Designing a minibinder against a Clostridium HEPN domain-containing protein

The target, possibly a single domain of the full protein: MDFNELKNYSDKNKYILSTIPKATEDYISARCLIINGILNNGLILVKEAIDKYLKAYIWINDENFDPRGKSFTLEELVESAKKNGLDLAIYTGLIRKISEFYKLRYTDNLFKLKEYKAEDLYEIDSLIIYLNNSLKLPPEIKFRILGIEHYISFDLANSIEIPKNHYLKWLEENNKPVKGLIKKLEPEYFAFKRSLTP

The starting binder, a 76-residue minibinder: MSLDDFLSDALNRAQLLLPHIDRVSPDEVRRRLRALERDAREAAARRAEFTKDMKIKHRFLRQDIRSIRRRLARMR

Structure prediction before any mutation:
């Protein structure tokens, strides 16, 4: 999208068009780091991604909310999103863990990192996909944002002539099964999978 | 493949190319541009079948094709 097209959008829509792709990149980067054992930096990027999705959600649903140049805690964003109709009940534990970790990000937090398990990563996947789907973007915005499922598409990443973002190809091999999991990571599916564990 | 899926696939290929176009050889950009132009023409031949969403996707596809042409014209 070039500058001339972008200038025709409202400030809110410009924010959405720039911020949601960045949130998705943060999440994909986070997942890559976590899978490779770089949990501290990965969890920081999870929090950054959640912040961006929540800010966009709140502005979409509250015309008087403008997050540009303002600072918010994750707790404030969660509360504002809930007031605007976002149901986060099943993610309360995960969000608390991420918030507490983020507050300790500059300290030696190895003992806190031991609290994170493989199931937490799948819950992170579920939350991100839920947040992304909750945005309910109109077609004139939605179709200008590359869908989260296409960040790991093989079609472009397998081109010899495009300088591969090694990140995208690496995600396919090591961030499996993002494409196949997007539909399976919806909140009800994740809750169902958890119910099968004694 | 449905016409809606066809348009979505073409639009996604354009959106994947544009951010990285300066890192792609001019010959590969031309090849991808020709494919996108063909897809836009094939979809336009079925314009009577367009839903509201398909019209928006086709419009964005044409806009992206123009952007790719402009960037290609500036490549060495």
């Amino acid at each position: 999208m070039d500058f001339n097209e972008l200038k025709n959008y409202s400030d809110k829509n410009k924010y959405i068009l720039s911020t949601i792709p960045k949130a998705t990149e943060d999440y994909i980067s986070a997942r890559c780091l976590i899978i490779n054992g770089i949990l501290n930096n990965g969890l920081i990027l999870v929090k950054e991604a959640i912040d961006k999705y929540l800010k966009a959600y709140i502005w979409i649903n509250d015309e008087n909310f403008d997050p540009r140049g303002k600072s918010f805690t994750l707790e404030e964003l969660v509360e504002s999103a809930k007031k605007n109709g976002l149901d986060l009940a099943i993610y309360t534990g995960l969000i608390r863990k991420i918030s507490e970790f983020y507050k300790l990000r500059y300290t030696d937090n190895l003992f806190k990192l031991k609290e994170y398990k493989a199931e937490d990563l799948y819950e992170i996947d579920s939350l991100i996909i839920y947040l992304n789907n909750s945005l309910k973007l109109p077609p004139e915005i939605k179709f200008r944002i590359l869908g989260i499922e296409h960040y790991i598409s093989f079609d472009l990443a397998n081109s010899i002539e495009i300088p591969k973002n090694h990140y995208l190809k690496w995600l396919e091999e090591n961030n499996k099964p993002v494409k196949g999991l997007i539909k399976k990571l919806e909140p009800e599916y994740f809750a169902f999978k958890r119910s099968l564990t004694p | 493949m449905s016409l809606d899926d066809f348009l979505s696939d073409a639009l996604n290929r354009a959106q994947l190319l544009l951010p990285h176009i300066d890192r792609v050889s001019p010959d590969e950009v031309r090849r991808r541009l020709r494919a996108l132009e063909r897809d836009a023409r094939e979809a336009a031949a079925r314009r009577a079948e367009f839903t509201k969403d398909m019209k928006i996707k086709h419009r964005f596809l044409r806009q992206d094709i123009r952007s790719i042409r402009r960037r290609l014209a500036r490549m060495r």

The site initially centres on the target's Phe143, which is surrounded by Leu11 from the binder's first helix and Asp53, Ile56, Lys57 and Phe60 from its third. Nearby, binder Asn12 meets target His150, and binder Asp64 and Arg70 form salt bridges with target Arg144 and Asp2, respectively.

All structures and outcomes here are computed from modelled interfaces, and none is measured. Every mutation is in the binder, and each candidate is built on and compared with the baseline, the best design so far.

1. Does leucine 16 to phenylalanine make the binder stick better in the model? Prediction: No, it makes binding worse. Leu16, in the first helix, rests against the target's Leu146. The larger, rigid ring may fit poorly there, but this candidate has no reliable pose to check. The baseline stays.

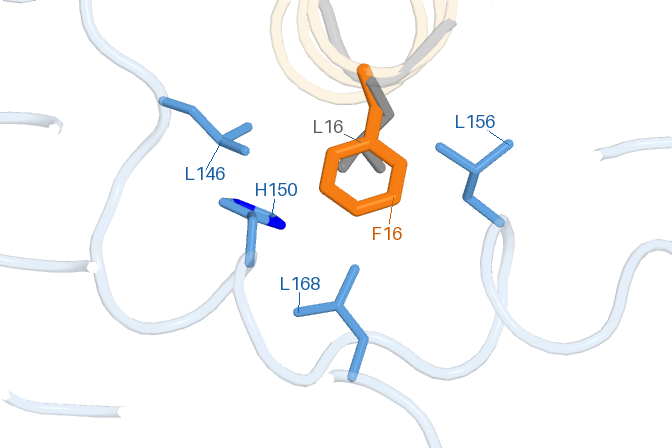
Leucine 16 to phenylalanine, overlaid on the earlier pose near target Leu146 and His150, with the old side chain gray, the new one orange and target residues blue. The close-ups each come from a single predicted structure, whose polar contacts are dashed; a bond that most other predictions lack is treated as absent in the text.

2. Do aspartate 53 to valine and aspartate 64 to glutamine cost us any predicted binding? Prediction: Yes, a great deal, and neither is kept. In the third helix, Asp53 lies against the target's Phe143 and Asp64 pairs with its Arg144. Glutamine lacks the charge for that salt bridge, and valine is a poor helix former. Either could matter, and the model finds no dependable pose.

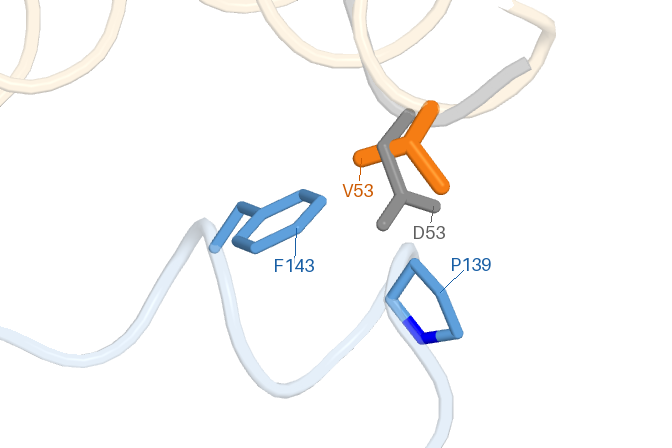
Aspartate 53 to valine, overlaid on the earlier pose beside target Pro139 and Phe143.

3. Would asparagine 12 to serine with lysine 57 to leucine be expected to raise or lower binding? Prediction: Raise it, most likely. Ser12 preserves the hydrogen bond and packing with the target's His150. Leu57 meets target Phe143 as lysine did, but without a charge, which plausibly suits an aromatic neighbour. The pose shifts, bringing binder Asp53 against target Pro139. The credit cannot be divided, and both mutations enter the baseline.

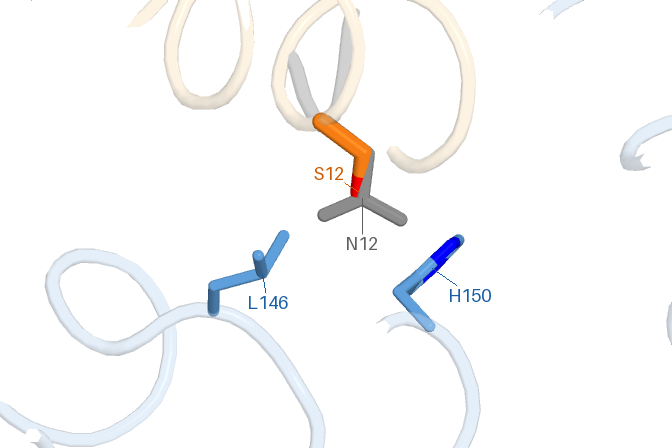
Asparagine 12 to serine near target Leu146 and His150, with the old binder overlaid on the new pose.

4. Does proline 19 to lysine give a tighter predicted hold? Prediction: Yes, by a large margin. Pro19 has no lasting contact, whereas Lys19 forms a salt bridge with the target's Glu25 and lies against Tyr151. Removing proline may also steady the first helix. As the binder repositions, its Leu16 trades target Leu146 for Tyr189, and its Arg13 and His20 reach target Glu188 and Phe192, respectively. This becomes the baseline.

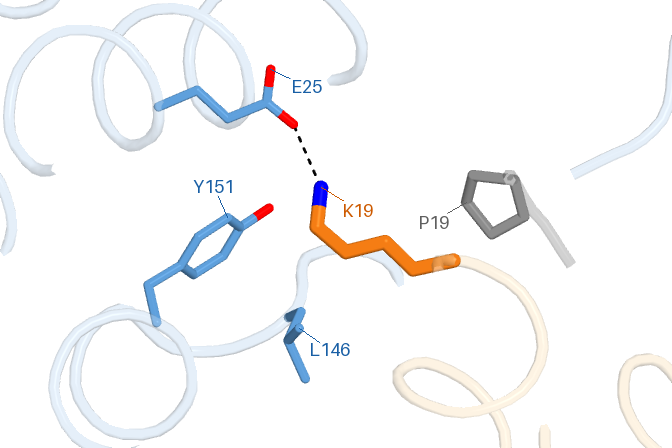
Proline 19 to lysine with target Glu25, Leu146 and Tyr151.

5. Is there a predicted cost to combining aspartate 9 to glutamate, leucine 16 to histidine and phenylalanine 60 to tyrosine? Prediction: Yes, much binding is lost, and the baseline stands. Glutamate retains the negative charge that Asp9 holds near the target's Glu188. Histidine puts a polar ring where Leu16 touches target Tyr189 and Phe192. Tyrosine adds a hydroxyl to the ring lying on target Glu140, Phe143 and Arg144. No trustworthy pose emerges, and no single mutation can be blamed.

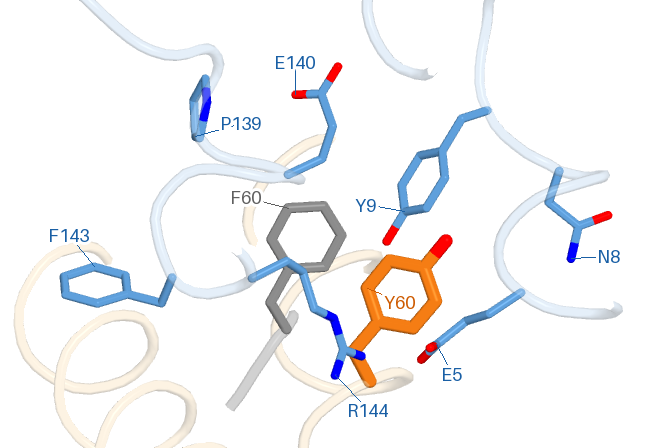
Phenylalanine 60 to tyrosine among target Glu140, Phe143 and Arg144.

6. Which way should binding move with leucine 16 to glutamine, isoleucine 56 to tyrosine, glutamine 63 to lysine and aspartate 64 to valine? Prediction: Sharply down, so all are dropped. The pose is uncertain, leaving several suspects. Gln16 makes a hydrophobic contact polar, and Tyr56 adds bulk against the target's Glu140 and Phe143. Lys63 puts a positive charge where glutamine grazes target Glu5 and Arg144, while Val64 cannot form the salt bridge to that arginine.

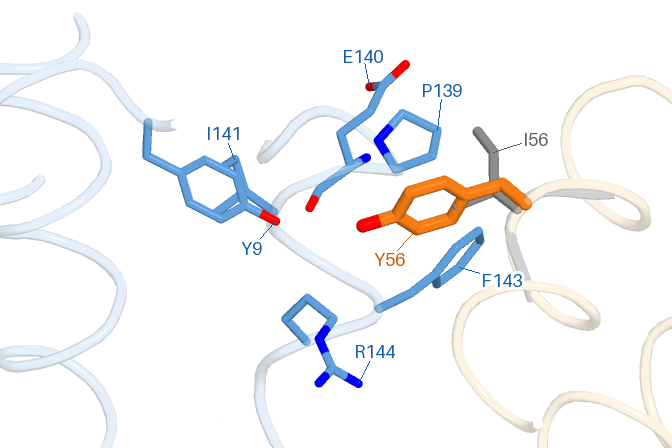
Isoleucine 56 to tyrosine, overlaid on the earlier pose near target Pro139, Glu140 and Phe143.

7. Does glutamine 15 to methionine improve modelled binding? Prediction: No, it weakens it, and the baseline keeps glutamine. Gln15, in the first helix, hydrogen-bonds to the backbone of the target's Phe143 and touches Leu146. Methionine touches target Arg144 and Leu146 but gives up that bond. Despite new polar contacts elsewhere, binder Arg23, Asp53 and Ile56 each lose some packing, and Asp64 approaches the like-charged target Glu5. These changes together may explain the decline.

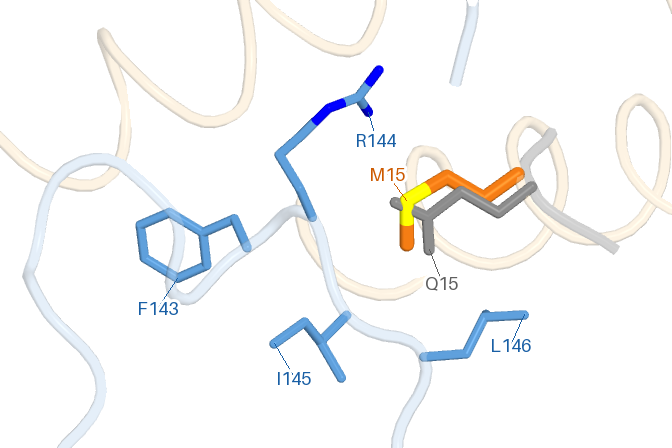
Glutamine 15 to methionine beside target Phe143, Arg144 and Leu146.

8. Do arginine 23 to tyrosine and isoleucine 56 to glutamine cost anything in the model? Prediction: Yes, binding falls steeply, and neither is adopted. Arg23, in a loop, lies on the target's Leu196 and makes a backbone hydrogen bond with Thr197; Tyr23 holds neither. Gln56 keeps target Phe143 and bonds to the Pro139 backbone, but leaves Glu140. The pose moves, and binder Arg13 and Leu16 lose target Glu188 and Tyr189, suggesting a weaker grip on the target's C-terminal stretch.

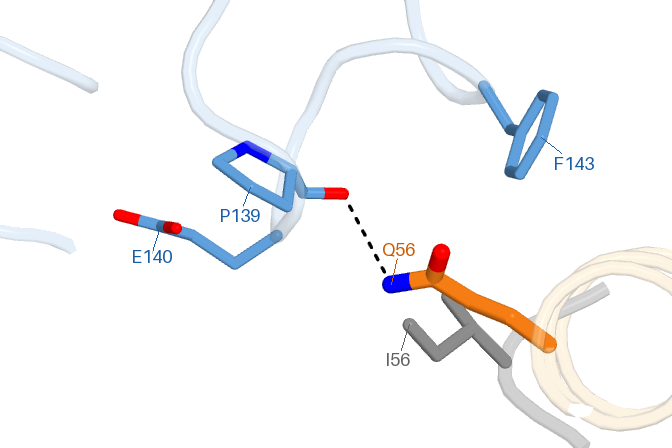
Isoleucine 56 to glutamine with target Pro139, Glu140 and Phe143.

9. Would aspartate 5 to glutamate, glutamine 15 to methionine, alanine 45 to proline and alanine 48 to glycine be expected to raise or lower binding? Prediction: Raise it, and all four join the baseline. Met15 again gives up the hydrogen bond, but now packs against the target's Phe143 as well as Arg144 and Leu146. The other positions make no steady contact before or after. Since methionine alone fares worse, its companions evidently matter. Pro45 and Gly48 may reshape their loop, though the contacts do not establish this.

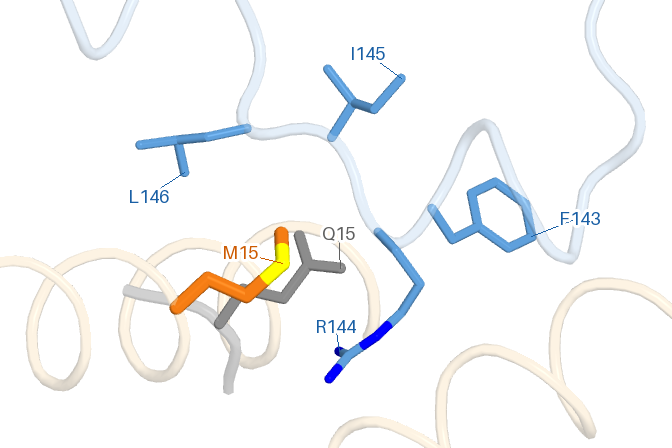
Glutamine 15 to methionine against target Phe143, Arg144, Ile145 and Leu146.

10. On this baseline, does leucine 16 to phenylalanine help predicted binding? Prediction: No, it makes it far worse, and leucine stays. Leu16 here touches the target's Leu146, while the ring reaches Phe154 and Phe192 too. Across the interface, binder Asp53 gains a salt bridge to target Lys142, but binder Phe60 loses target Glu140. The extra bulk may disturb how the third helix sits, so a wider reach need not mean a better fit.

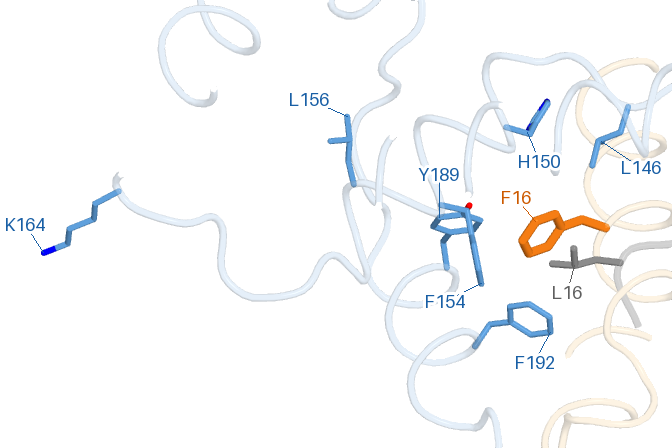
Leucine 16 to phenylalanine among target Leu146, Phe154 and Phe192.

11. Do lysine 19 to glutamate and glutamate 28 to threonine carry a predicted cost? Prediction: Yes, binding weakens, and the baseline is unchanged. Glu19 loses the salt bridge to the target's Glu25 and only brushes Leu146 and Tyr151. Position 28, in the second helix, has no lasting contact either way, so the charge reversal at 19 is the likelier cause.

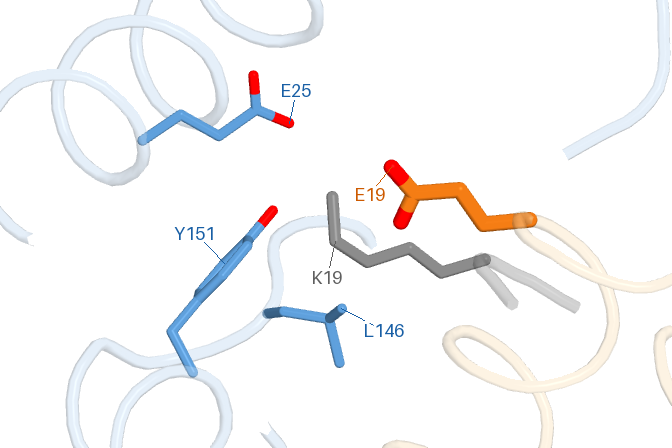
Lysine 19 to glutamate near target Glu25, Leu146 and Tyr151.

12. Should glutamate 28 to arginine with phenylalanine 60 to aspartate raise or lower binding? Prediction: Lower it greatly, so both are set aside. Glu28 has no steady target partner, whereas Phe60 covers the target's Glu140, Phe143 and Arg144. Aspartate removes that broad surface and brings a negative charge near Glu140. This seems the likelier problem, although no reliable pose confirms it.

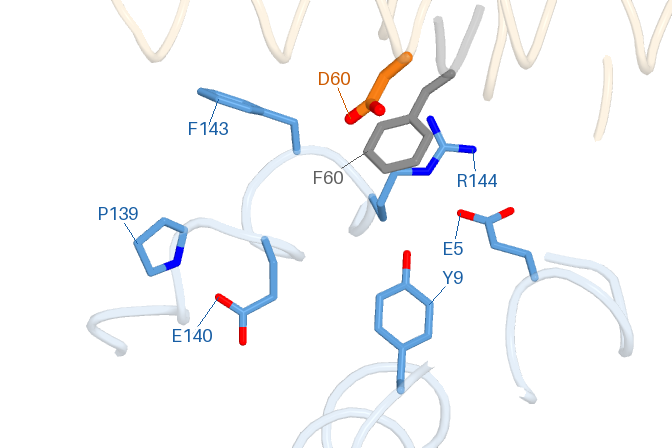
Phenylalanine 60 to aspartate near target Glu140, Phe143 and Arg144.

13. Do serine 12 to histidine and phenylalanine 60 to histidine make the modelled binder stick better? Prediction: No, much worse, and neither is retained. His12 may crowd the target's His150, which serine touches. His60 offers a smaller, more polar ring to the patch around target Phe143. The model cannot place this candidate with confidence, so both explanations remain open.

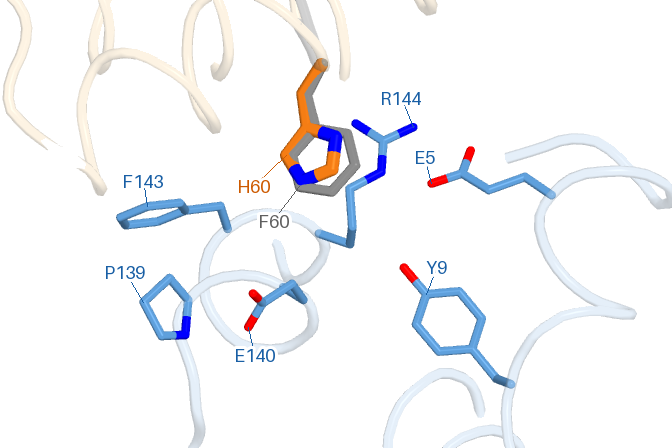
Phenylalanine 60 to histidine, overlaid on the earlier pose by target Glu140, Phe143 and Arg144.

14. Does histidine 20 to methionine cost any predicted binding? Prediction: Yes, a large amount, and histidine stays. In this comparison, neither side chain at this first-helix position steadily touches the target, so local contacts do not explain the drop. As in candidate 10, binder Asp53 gains target Lys142 while binder Phe60 loses target Glu140, hinting at an indirect effect.

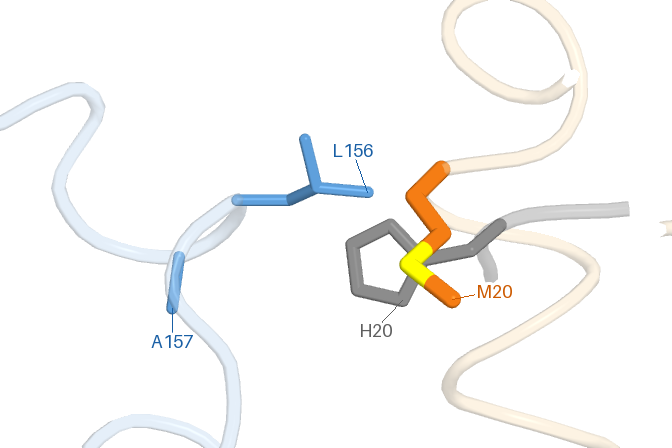
Histidine 20 to methionine with target Leu156 and Ala157.

15. Would glutamate 28 to alanine with isoleucine 56 to leucine be expected to raise or lower binding? Prediction: Neither; it stays about level, and the baseline remains. The pose shifts, and Ala28 just grazes the target's Ser159. Leu56 keeps isoleucine's contact with target Phe143 and adds Pro139 and Glu140. A hydrophobic side chain of the same size seems tolerated here.

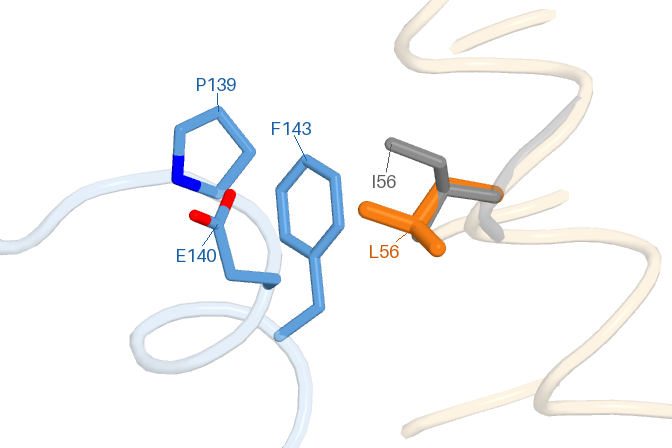
Isoleucine 56 to leucine by target Pro139, Glu140 and Phe143, with the old binder overlaid on the new pose.

16. Do aspartate 9 to lysine, aspartate 53 to glutamate and phenylalanine 60 to tyrosine strengthen modelled binding? Prediction: Yes, they improve it, and all enter the baseline. Where Asp9 has no steady partner, Lys9 lies against the target's acidic Glu186. Glu53 retains target Pro139 and Phe143. Tyr60 keeps phenylalanine's packing and adds a hydrogen bond to the target's Glu140 backbone. Binder Arg13, Leu17 and Arg23 also gain contacts with target Glu186, Phe192 and Thr197, respectively. No mutation is isolated, but tyrosine alone seems unlikely to explain candidate 5.

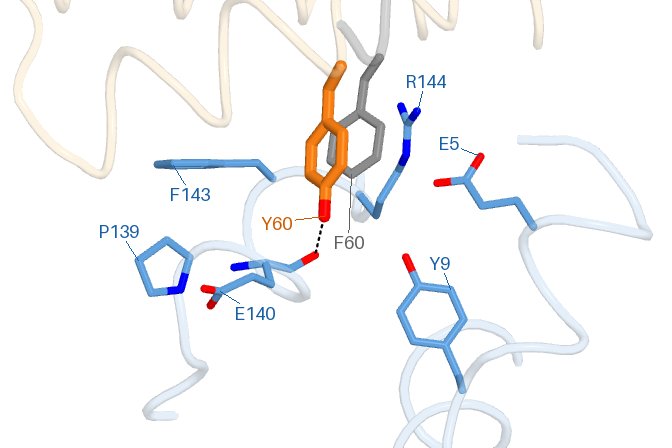
Phenylalanine 60 to tyrosine against target Glu140, Phe143 and Arg144.

17. Is any predicted binding given up with serine 12 to proline and tyrosine 60 to asparagine? Prediction: Yes, a lot, and both are discarded. Pro12 sits against the target's His150, which serine only skims, but may distort the first helix; binder Lys9 and Leu16 lose target Glu186 and Leu146. Asn60 still touches target Arg144 and bonds to the Phe143 backbone, yet loses the ring's packing on Glu140 and Phe143. New contacts from binder Arg13 and Ile56 apparently cannot compensate.

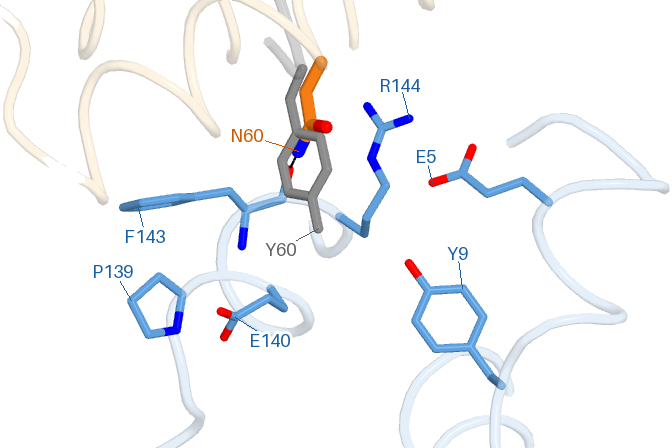
Tyrosine 60 to asparagine near target Glu140, Phe143 and Arg144.

The best design overall is candidate 16, which has a confidently modelled interface and is predicted to bind far better than the start: MSLDEFLSKALSRAMLLLKHIDRVSPDEVRRRLRALERDAREAAPRRGEFTKEMKILHRYLRQDIRSIRRRLARMR

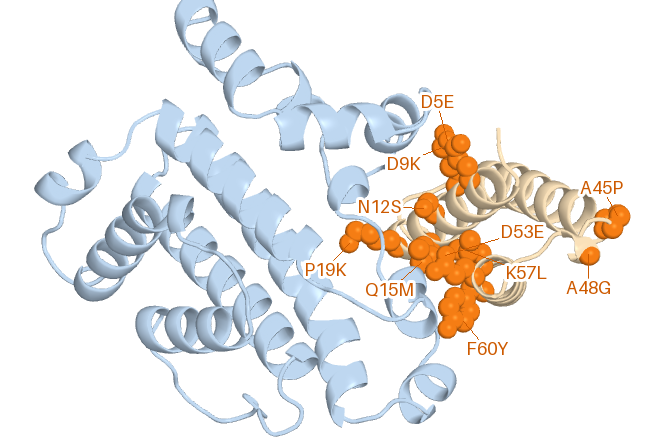
The whole final complex, with the target pale blue, the binder pale orange and side chains that differ from the start as orange spheres.

What, then, does this target want? The predictions favor a largely hydrophobic cover for its Phe143, supplied by binder Leu11, Ile56 (or leucine), Leu57 and phenylalanine or tyrosine at 60. Along the first helix, they favor a small residue such as serine at 12, and leucine at 16 against target Leu146, Tyr189 and Phe192. Methionine at 15 is favored only alongside other changes. Binder His20 and Arg23, which in the final model reach the target's C-terminal stretch, are worth keeping.

Around this core, the predictions favor complementary charges. The clearest case is binder Lys19 with target Glu25, joined by binder Lys9 and Arg13 at target Glu186, and binder Asp64 at target Arg144.

They disfavor phenylalanine at 16. With less certainty, because the mutations come in groups, they also disfavor polar residues at 16, smaller polar residues at 60, tyrosine or glutamine at 56, histidine or proline at 12, an acid at 19 and loss of the acid at 64.